An arginine on a strand of the target sits between opposite charges: an aspartate from the antibody's light chain and an arginine from its heavy chain. The target is a type II toxin-antitoxin system HicA family toxin from Actinomycetes, and the binder is an antibody Fv.

Target sequence: MPVLVMAPLTSATMGEQWPSLRGRRMRAILERLCGDPVRREGSHCTFRSPKTGELFTFAYHDNREIRGHMVRRILVVDVGLKTEEARREAR

Starting design: VH: QVQLVESGAEVKKPGSSVKVSCKASGGTSSSPGVSWVRQAPGRGLEWMGRFHTILGIANYAQNFPGRVTITADKSTSTVYMELRSLTSDDTAVYYCARDYGGYGLHVWGQGTMVTVSS VL: AIRMTQSPSTLSASVGDRVTITCRASQTVDKLLAWYQQKPGKAPKLLIYDASKLHSGVPSRFSGSGSGTEFTLTISSLQPDDFATYYCQQDVDGNAFTFGQGTRLEIK

Co-folded model of the target and the binder:
């Protein structure tokens, strides 16, 4: 039987969206989770991922909104949170 | 001001383990983390690993494969470093230092001397 | 791992001298380099971070410079309190922080 019945991924995630955050709120979350930035150059802050030990850079603008997909990427990929942990942080 | 206070000196036999504590005062267990650095007599500084107290994640230096475990007790604001299978090469002062501060290791414990001898 | 090499290993100098200690990395560390001072029986103290920025409370006679693979620590007018061992440290690889082997600064 070659047919693999797979639920569409949309059914698992349809009811949830990632909030947009203001830049200063995202920075506050990053400073709490990653500590102080290891480098700051203009609007760019470099943090160390607590999960991987690797550096990542966040472009920071106080009053600009960071779109939900970017909020998710920063918290899940760069910081290394599990998806549910990242949702709780972003609320 | 956060201060780090380590446990007292220890004398150990080869093959045993040592567990050094590092207690933070003036901070909470939600502080970002602690690194462990050791220094053999007359030698330089050697990073051993780190522990992130909020996320409960440890990262270890490759020089200590399987021998180092770093844990924490939130109720006492204490981080522990355990080094197993000791040899005389492990005779050193063991420091804890606040990590994830972004701008180098600026808060250090006083150091714990561990002597491994028969 | 990124190797950090300091020179000289030992430096003799007199109070009032200008001294320079060099640190070289085996690969680029950008400006993510720190300098520490350590006296016998004491924990290291942070002097310089990000290659050139003074840590709070560090006297202004200390300065750092460099980027990439070569860095210097300079003490413009050596004081009695400055006789100590100095270490550089790369802050790029968070899973393998490496320190230089140290430079012992002695009174002449």
């Amino acid at each position: 039987m070659p047919v693999l019945v797979m639920a569409p991924l949309t059914s698992a995630t349809m009811g949830e969206q990632w909030p947009s955050l203001r830049g200063r709120r995202m920075r506050a979350i990053l400073e709490r989770l990653c500590g102080d930035p290891v480098r700051r150059e203009g609007s760019h802050c470099t943090f160390r991922s607590p999960k991987t030990g690797e550096l990542f850079t966040f472009a920071y603008h106080d009053n600009r909104e960071i779109r939900g997909h970017m909020v998710r990427r920063i918290l899940v990929v760069d910081v290394g949170l599990k998806t549910e942990e990242a949702r709780r942080e972003a609320r | 001001q956060v201060q780090l206070v380590e446990s007292g000196a220890e004398v150990k036999k080869p093959g045993s383990s040592v567990k050094v504590s590092c207690k933070a005062s003036g901070g909470t267990s939600s502080s970002p983390g602690v690194s462990w650095v050791r220094q053999a007599p007359g030698r330089g500084l050697e990073w051993m690993g780190r522990f992130h107290t909020i996320l409960g994640i440890a990262n270890y230096a490759q020089n200590f494969p399987g021998r180092v475990t770093i844990t924490a007790d939130k109720s006492t604001s204490t981080v522990y470093m355990e080094l197993r299978s000791l040899t005389s090469d492990d005779t050193a002062v063991y420091y804890c230092a606040r990590d994830y501060g972004g701008y180098g290791l600026h808060v250090w414990g006083q150091g714990t001397m561990v002597t491994v001898s028969s | 791992a990124i190797r950090m090499t300091q020179s000289p290993s030992t430096l003799s100098a007199s109070v009032g001298d200008r001294v320079t200690i060099t640190c070289r990395a085996s690969q680029t560390v950008d400006k993510l380099l720190a300098w520490y001072q350590q006296k016998p029986g004491k924990a290291p103290k942070l002097l310089i971070y990000d290659a050139s920025k003074l840590h709070s409370g560090v006297p202004s006679r200390f300065s750092g410079s460099g980027s990439g693979t070569e860095f210097t620590l300079t003490i413009s007018s050596l004081q009695p309190d400055d006789f100590a061992t100095y270490y550089c440290q790369q802050d790029v690889d968070g899973n393998a922080f490496t320190f230089g082997q140290g430079t012992r600064l002695e009174i002449k």

All structures and binding effects here are computed, and only experiments could confirm them. Numbering runs sequentially along each chain. Each mutant is compared with the baseline, the best design so far.

The first mutant combines heavy-chain p.Ile57Gln and light-chain p.Asp30Glu. The isoleucine rests against target Lys51, and the aspartate forms a salt bridge with target Arg39. Predicted affinity relative to the baseline falls. The mutant cannot be placed reliably, so neither the added polarity nor the longer acid can be singled out.

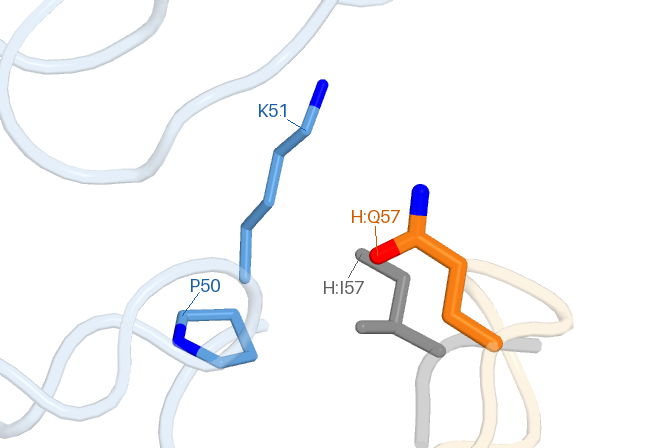
Heavy-chain p.Ile57Gln is shown with the old side chain gray, the new one orange, and target Pro50 and Lys51 blue. Here and below, any dashes link polar atoms that lie close in one sampled model; the text counts only contacts that most of the models share.

Next come heavy-chain p.Tyr100Arg and p.Gly101Thr with light-chain p.Lys31Arg. The tyrosine lies against target Pro50, while the glycine grazes target Asp36 and the lysine target Arg39. I'd call the trio a predicted loser for binding. Its binding geometry is uncertain, and a joint loss does not rule out each swap individually.

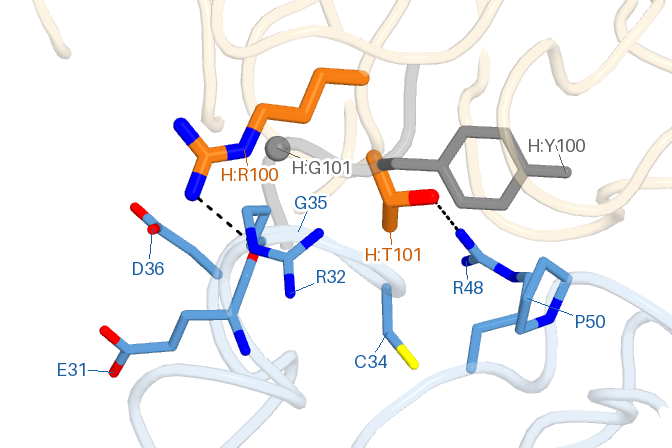
Heavy-chain p.Tyr100Arg and p.Gly101Thr appear with target Gly35, Asp36 and Pro50.

Heavy-chain p.Gly102Met joins light-chain p.Lys31His and p.Phe97Trp. The glycine skims target Asp36, Pro37 and Val38, the lysine brushes target Arg39, and the phenylalanine has no steady partner. Basically, these swaps push predicted binding downward. No dependable complex emerges, though added bulk is a plausible cause.

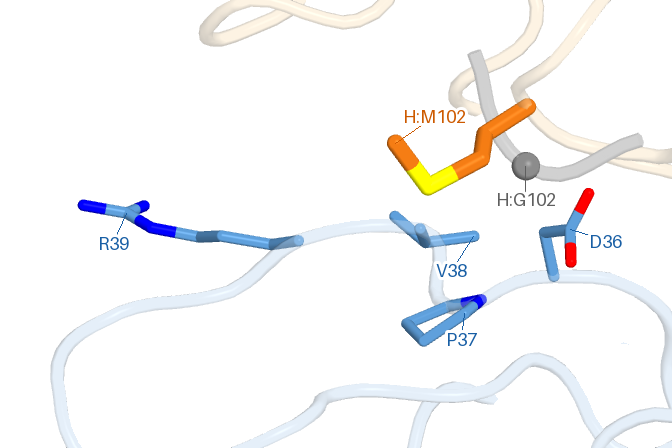
Heavy-chain p.Gly102Met is drawn with target Asp36 through Arg39.

Heavy-chain p.Gly102Ser alone puts a small polar side chain where glycine skims target Asp36 through Val38. Computed affinity stands below that of the baseline. The new contacts are unresolved, but glycine allows backbone angles that other residues resist, and this loop may need them.

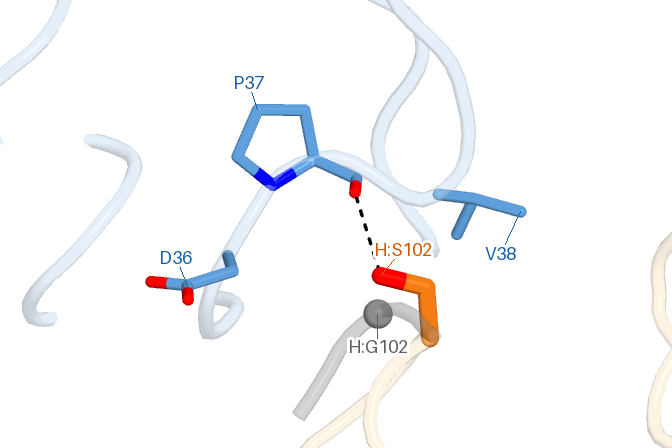
Heavy-chain p.Gly102Ser appears with target Asp36, Pro37 and Val38.

Light-chain p.Lys31Tyr replaces the CDR-L1 lysine that just reaches target Arg39. For this mutant, modelled affinity falls. Removing a positive charge near an arginine sounds helpful, and without a trustworthy structure the loss goes unexplained.

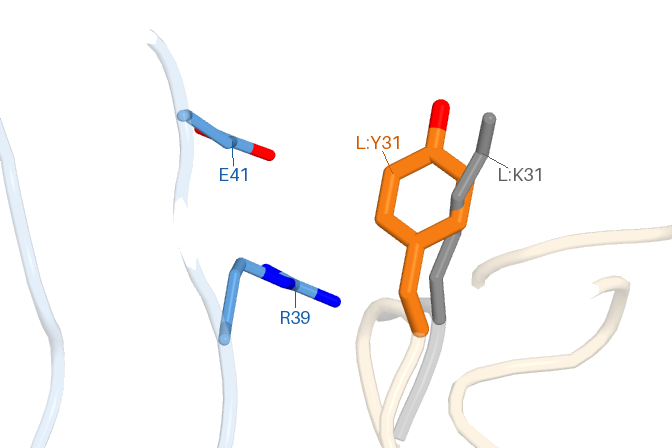
Light-chain p.Lys31Tyr is laid onto the baseline's pose, with target Arg39 and Glu41.

Heavy-chain p.Pro32Ile comes with light-chain p.Phe97Thr. The CDR-H1 proline sits against target Gly35, while the phenylalanine makes no lasting contact. I'd expect this pair to be a loser for binding. Its placement is uncertain; losing either the rigid proline or the aromatic ring could unsettle a loop.

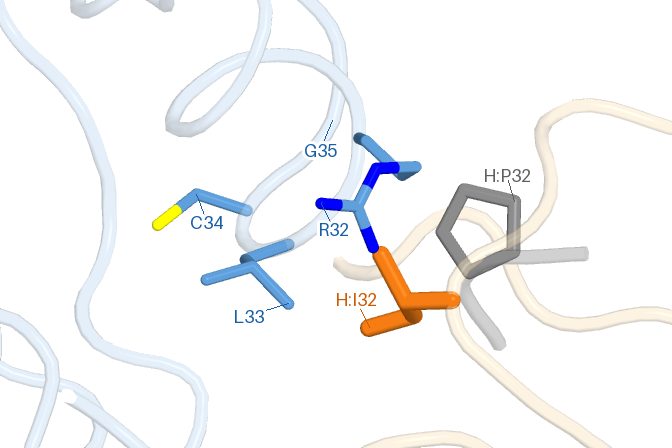
Heavy-chain p.Pro32Ile is shown with target Arg32 through Gly35.

Heavy-chain p.Gly102Ala adds only a methyl group to the CDR-H3 glycine beside target Asp36 through Val38. The swap pushes predicted binding downward. No reliable contacts can be read, but losses with both alanine and serine suggest that glycine's flexibility or small size matters more than polarity.

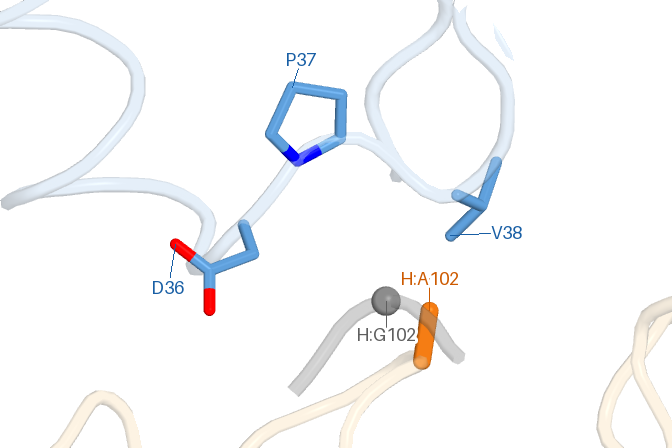
Heavy-chain p.Gly102Ala appears with target Asp36, Pro37 and Val38.

Heavy-chain p.Leu55Val and p.Gly101Arg alter a leucine nestled against target Pro50 and Leu81 and a glycine grazing target Asp36. Expected affinity stands below the baseline's. The complex is poorly defined; valine may be too short for the hydrophobic patch, or arginine may strain CDR-H3.

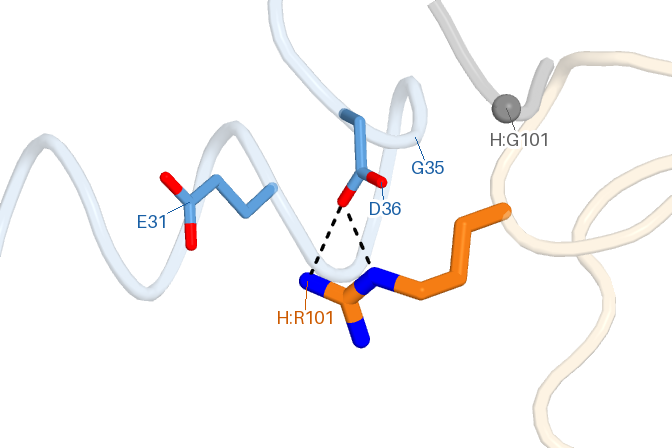
Heavy-chain p.Gly101Arg is drawn with target Glu31, Gly35 and Asp36.

Still working from the starting design, consider heavy-chain p.Gly33Tyr and p.His52Asn. The CDR-H1 glycine has no steady contact, while the CDR-H2 histidine hydrogen-bonds to the target Leu33 backbone and leans on target Pro50. Predicted affinity rises sharply, and both swaps enter the baseline.

Heavy-chain Tyr33 lies against target Cys34 and Pro50 and hydrogen-bonds to the backbone of Arg48, the target arginine between the two chains. The smaller asparagine keeps the histidine's contacts. The tyrosine probably fills unused space, perhaps with room made by the asparagine, but neither swap is tested alone.

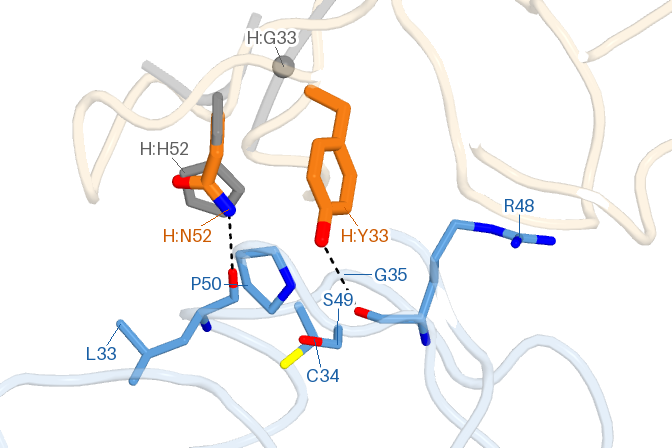
Heavy-chain p.Gly33Tyr and p.His52Asn appear with target Leu33, Cys34, Arg48 and Pro50.

Heavy-chain p.Tyr103Ser trims a CDR-H3 tyrosine that presses on target Asp36 and hydrogen-bonds to the target Pro37 backbone. I'd call it a predicted winner for binding, and it is carried forward. Serine only brushes target Asp36, so the contacts do not explain the gain. The ring may have crowded the loop.

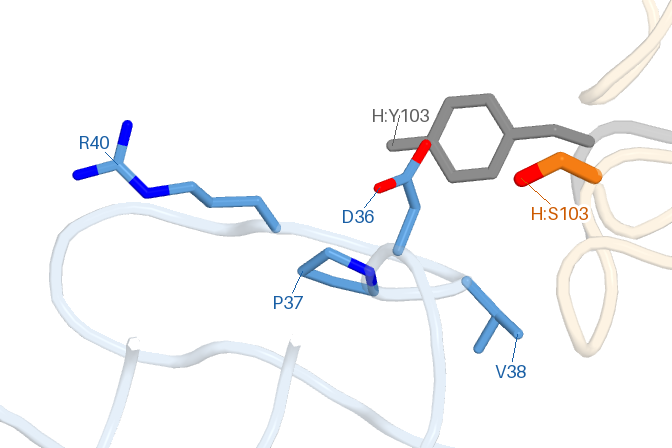
Heavy-chain p.Tyr103Ser is shown with target Asp36, Pro37 and Val38.

Heavy-chain p.Asn59Asp changes a CDR-H2 amide that hydrogen-bonds to the target Lys51 backbone. Basically, it pushes computed binding downward. The aspartate merely grazes target Pro50, and light-chain Asn95 also loses its bond to the target Thr52 backbone. This loop likely needs a hydrogen-bond donor, which asparagine offers and aspartate lacks.

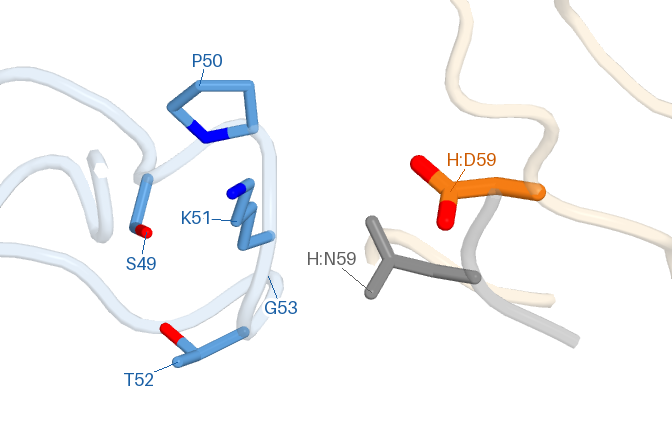
Heavy-chain p.Asn59Asp appears with target Pro50, Lys51 and Thr52.

Now take heavy-chain p.Arg50Asn, p.Leu55Ile and p.Gly102Ala. The arginine sits near the like-charged target Arg48, the leucine meets target Leu33, Pro50 and Leu81, and the glycine skims target Val38. Predicted affinity stands far below that of the baseline.

The asparagine finds no steady partner, the isoleucine keeps the leucine's neighbours, and the alanine settles against target Val38. Heavy-chain Tyr33 and Asn59 even gain hydrogen bonds to the backbone at target Cys34 and Pro50, respectively. None of this explains the drop, though the alanine is suspect given its earlier loss alone.

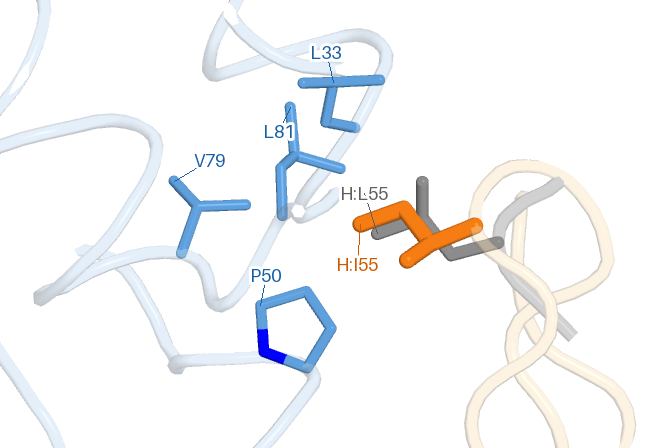
Heavy-chain p.Leu55Ile is drawn with target Leu33, Pro50, Val79 and Leu81.

Heavy-chain p.Tyr33Phe and p.Gly102Met accompany light-chain p.Gly94Leu. The tyrosine engages target Cys34, Pro50 and the Arg48 backbone; the heavy-chain glycine brushes target Val38, and the light-chain one target Arg48 and Gly53. For this mutant, modelled affinity falls steeply. With no convincing bound arrangement, the missing hydroxyl and the bulk replacing either glycine all remain possible causes.

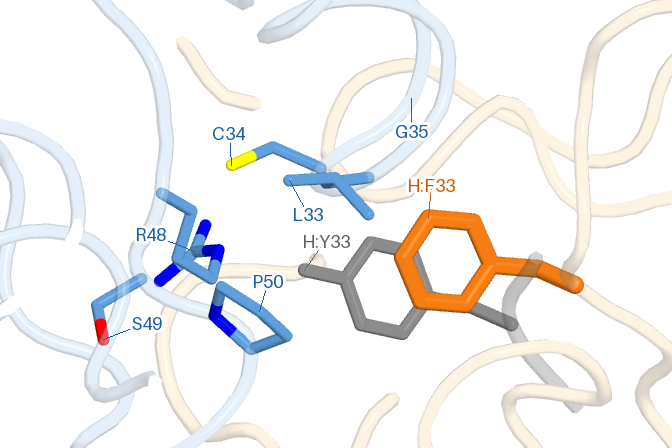
Heavy-chain p.Tyr33Phe appears with target Cys34, Arg48 and Pro50.

Heavy-chain p.Tyr33Arg and light-chain p.Phe97Gly replace that same tyrosine and a phenylalanine that now rests on target Arg48. I'd call the pair a big loser for predicted binding. The new arginine hydrogen-bonds to the target Cys34 backbone, and heavy-chain Asn59 to that of target Pro50. However, both rings' packing disappears, as does the backbone hydrogen bond from light-chain Val92 to target Arg48. Stripping the surroundings of that target arginine is a likely cost.

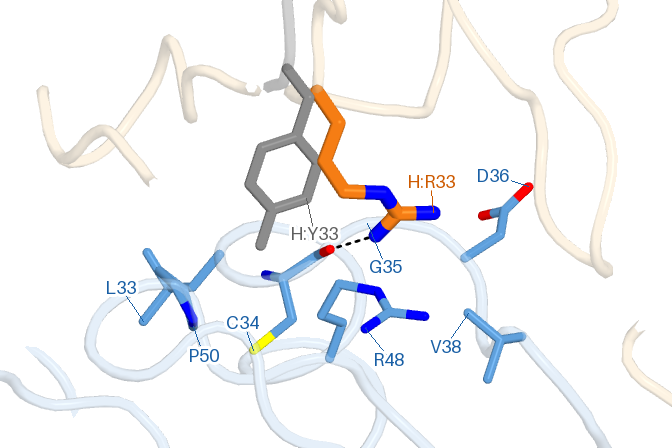
Heavy-chain p.Tyr33Arg is shown with target Cys34, Arg48 and Pro50.

Heavy-chain p.Tyr33Leu and p.Ile57Phe change the tyrosine at target Cys34, Arg48 and Pro50 and the isoleucine against target Pro50 and Lys51. Basically, predicted binding goes nowhere, and the baseline stays. The leucine only grazes target Cys34 and Gly35, while the phenylalanine keeps the isoleucine's partners and adds target Gly80. Heavy-chain Pro32 also reaches target Arg32, so gains may offset losses.

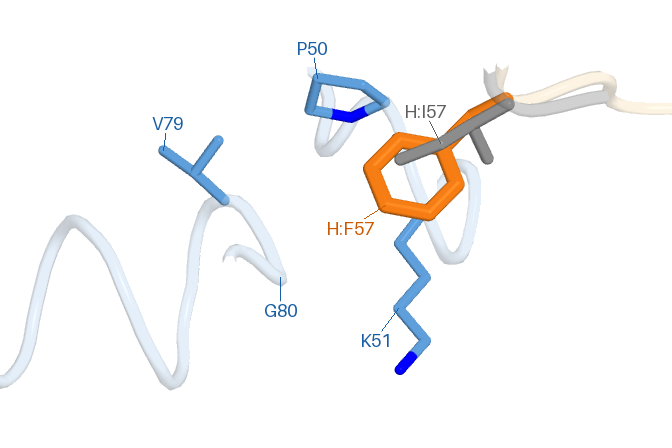
Heavy-chain p.Ile57Phe appears with target Pro50, Lys51 and Gly80.

Heavy-chain p.Tyr100Arg is combined with light-chain p.Lys31Arg and p.Val92Lys. In this baseline the tyrosine just brushes target Asp36, the lysine has no steady contact, and the valine's backbone hydrogen-bonds to target Arg48. Computed affinity stands above that of the baseline, and all three swaps are kept.

Heavy-chain Arg100 lies against target Asp36, forming a salt bridge and a backbone-to-backbone hydrogen bond. Light-chain Lys92 keeps the backbone bond and reaches target Leu55, while light-chain Arg31 stays unengaged. Charge pairing plausibly helps, yet both arginine swaps also appear in the earlier losing mutant with heavy-chain p.Gly101Thr, so their value seems to depend on context.

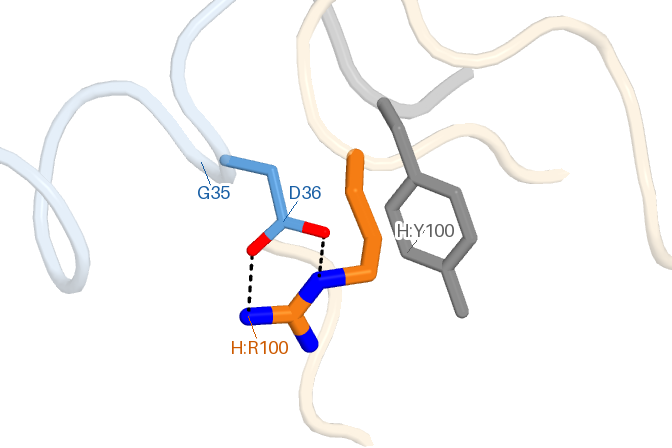
Heavy-chain p.Tyr100Arg is drawn with target Gly35 and Asp36.

Light-chain p.Ala96Gly removes a CDR-L3 methyl group that has no lasting target contact. Predicted affinity stays about level, and the baseline keeps alanine. Glycine finds no partner either, suggesting that this methyl matters little.

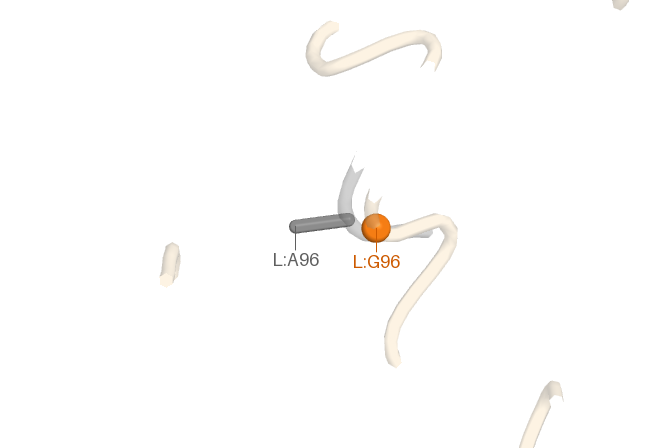
Light-chain p.Ala96Gly is shown with no target residue near enough to draw.

The best design carries heavy-chain p.Gly33Tyr, p.His52Asn, p.Tyr100Arg and p.Tyr103Ser with light-chain p.Lys31Arg and p.Val92Lys. It is predicted to bind far better than the start, with a confidently modelled interface.

Final design: VH: QVQLVESGAEVKKPGSSVKVSCKASGGTSSSPYVSWVRQAPGRGLEWMGRFNTILGIANYAQNFPGRVTITADKSTSTVYMELRSLTSDDTAVYYCARDRGGSGLHVWGQGTMVTVSS VL: AIRMTQSPSTLSASVGDRVTITCRASQTVDRLLAWYQQKPGKAPKLLIYDASKLHSGVPSRFSGSGSGTEFTLTISSLQPDDFATYYCQQDKDGNAFTFGQGTRLEIK

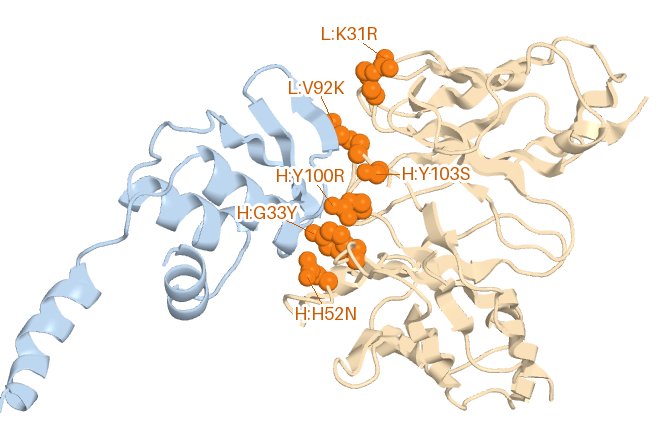
The whole final complex shows the target in pale blue, the binder in pale orange and the changed side chains as orange spheres.

Against this target, the predictions favor hydrophobic packing combined with hydrogen bonds to exposed backbone. Heavy-chain Leu55 and Ile57 cover the patch around target Pro50, while heavy-chain Pro32 and Ile54 meet target Gly35 and Arg32. Heavy-chain Tyr33, whose steady partner in the final model is target Cys34, is favored together with a compact amide at heavy-chain 52. That asparagine and heavy-chain Asn59 bond to the backbone at target Leu33 and Lys51.

They also favor a positive side chain at heavy-chain 100 facing target Asp36, in a loop with glycines at 101 and 102 and a small serine at 103. Target Arg48 is held by the backbones of light-chain Asp91 and Lys92 and the ring of light-chain Phe97, while light-chain Asn95 bonds to the target Thr52 backbone.

The clearest things to avoid in these predictions are a side chain at heavy-chain 102, aspartate at heavy-chain 59 and tyrosine at light-chain 31. Removing the rings at heavy-chain 33 and light-chain 97 together is also disfavored, though their separate contributions remain unknown.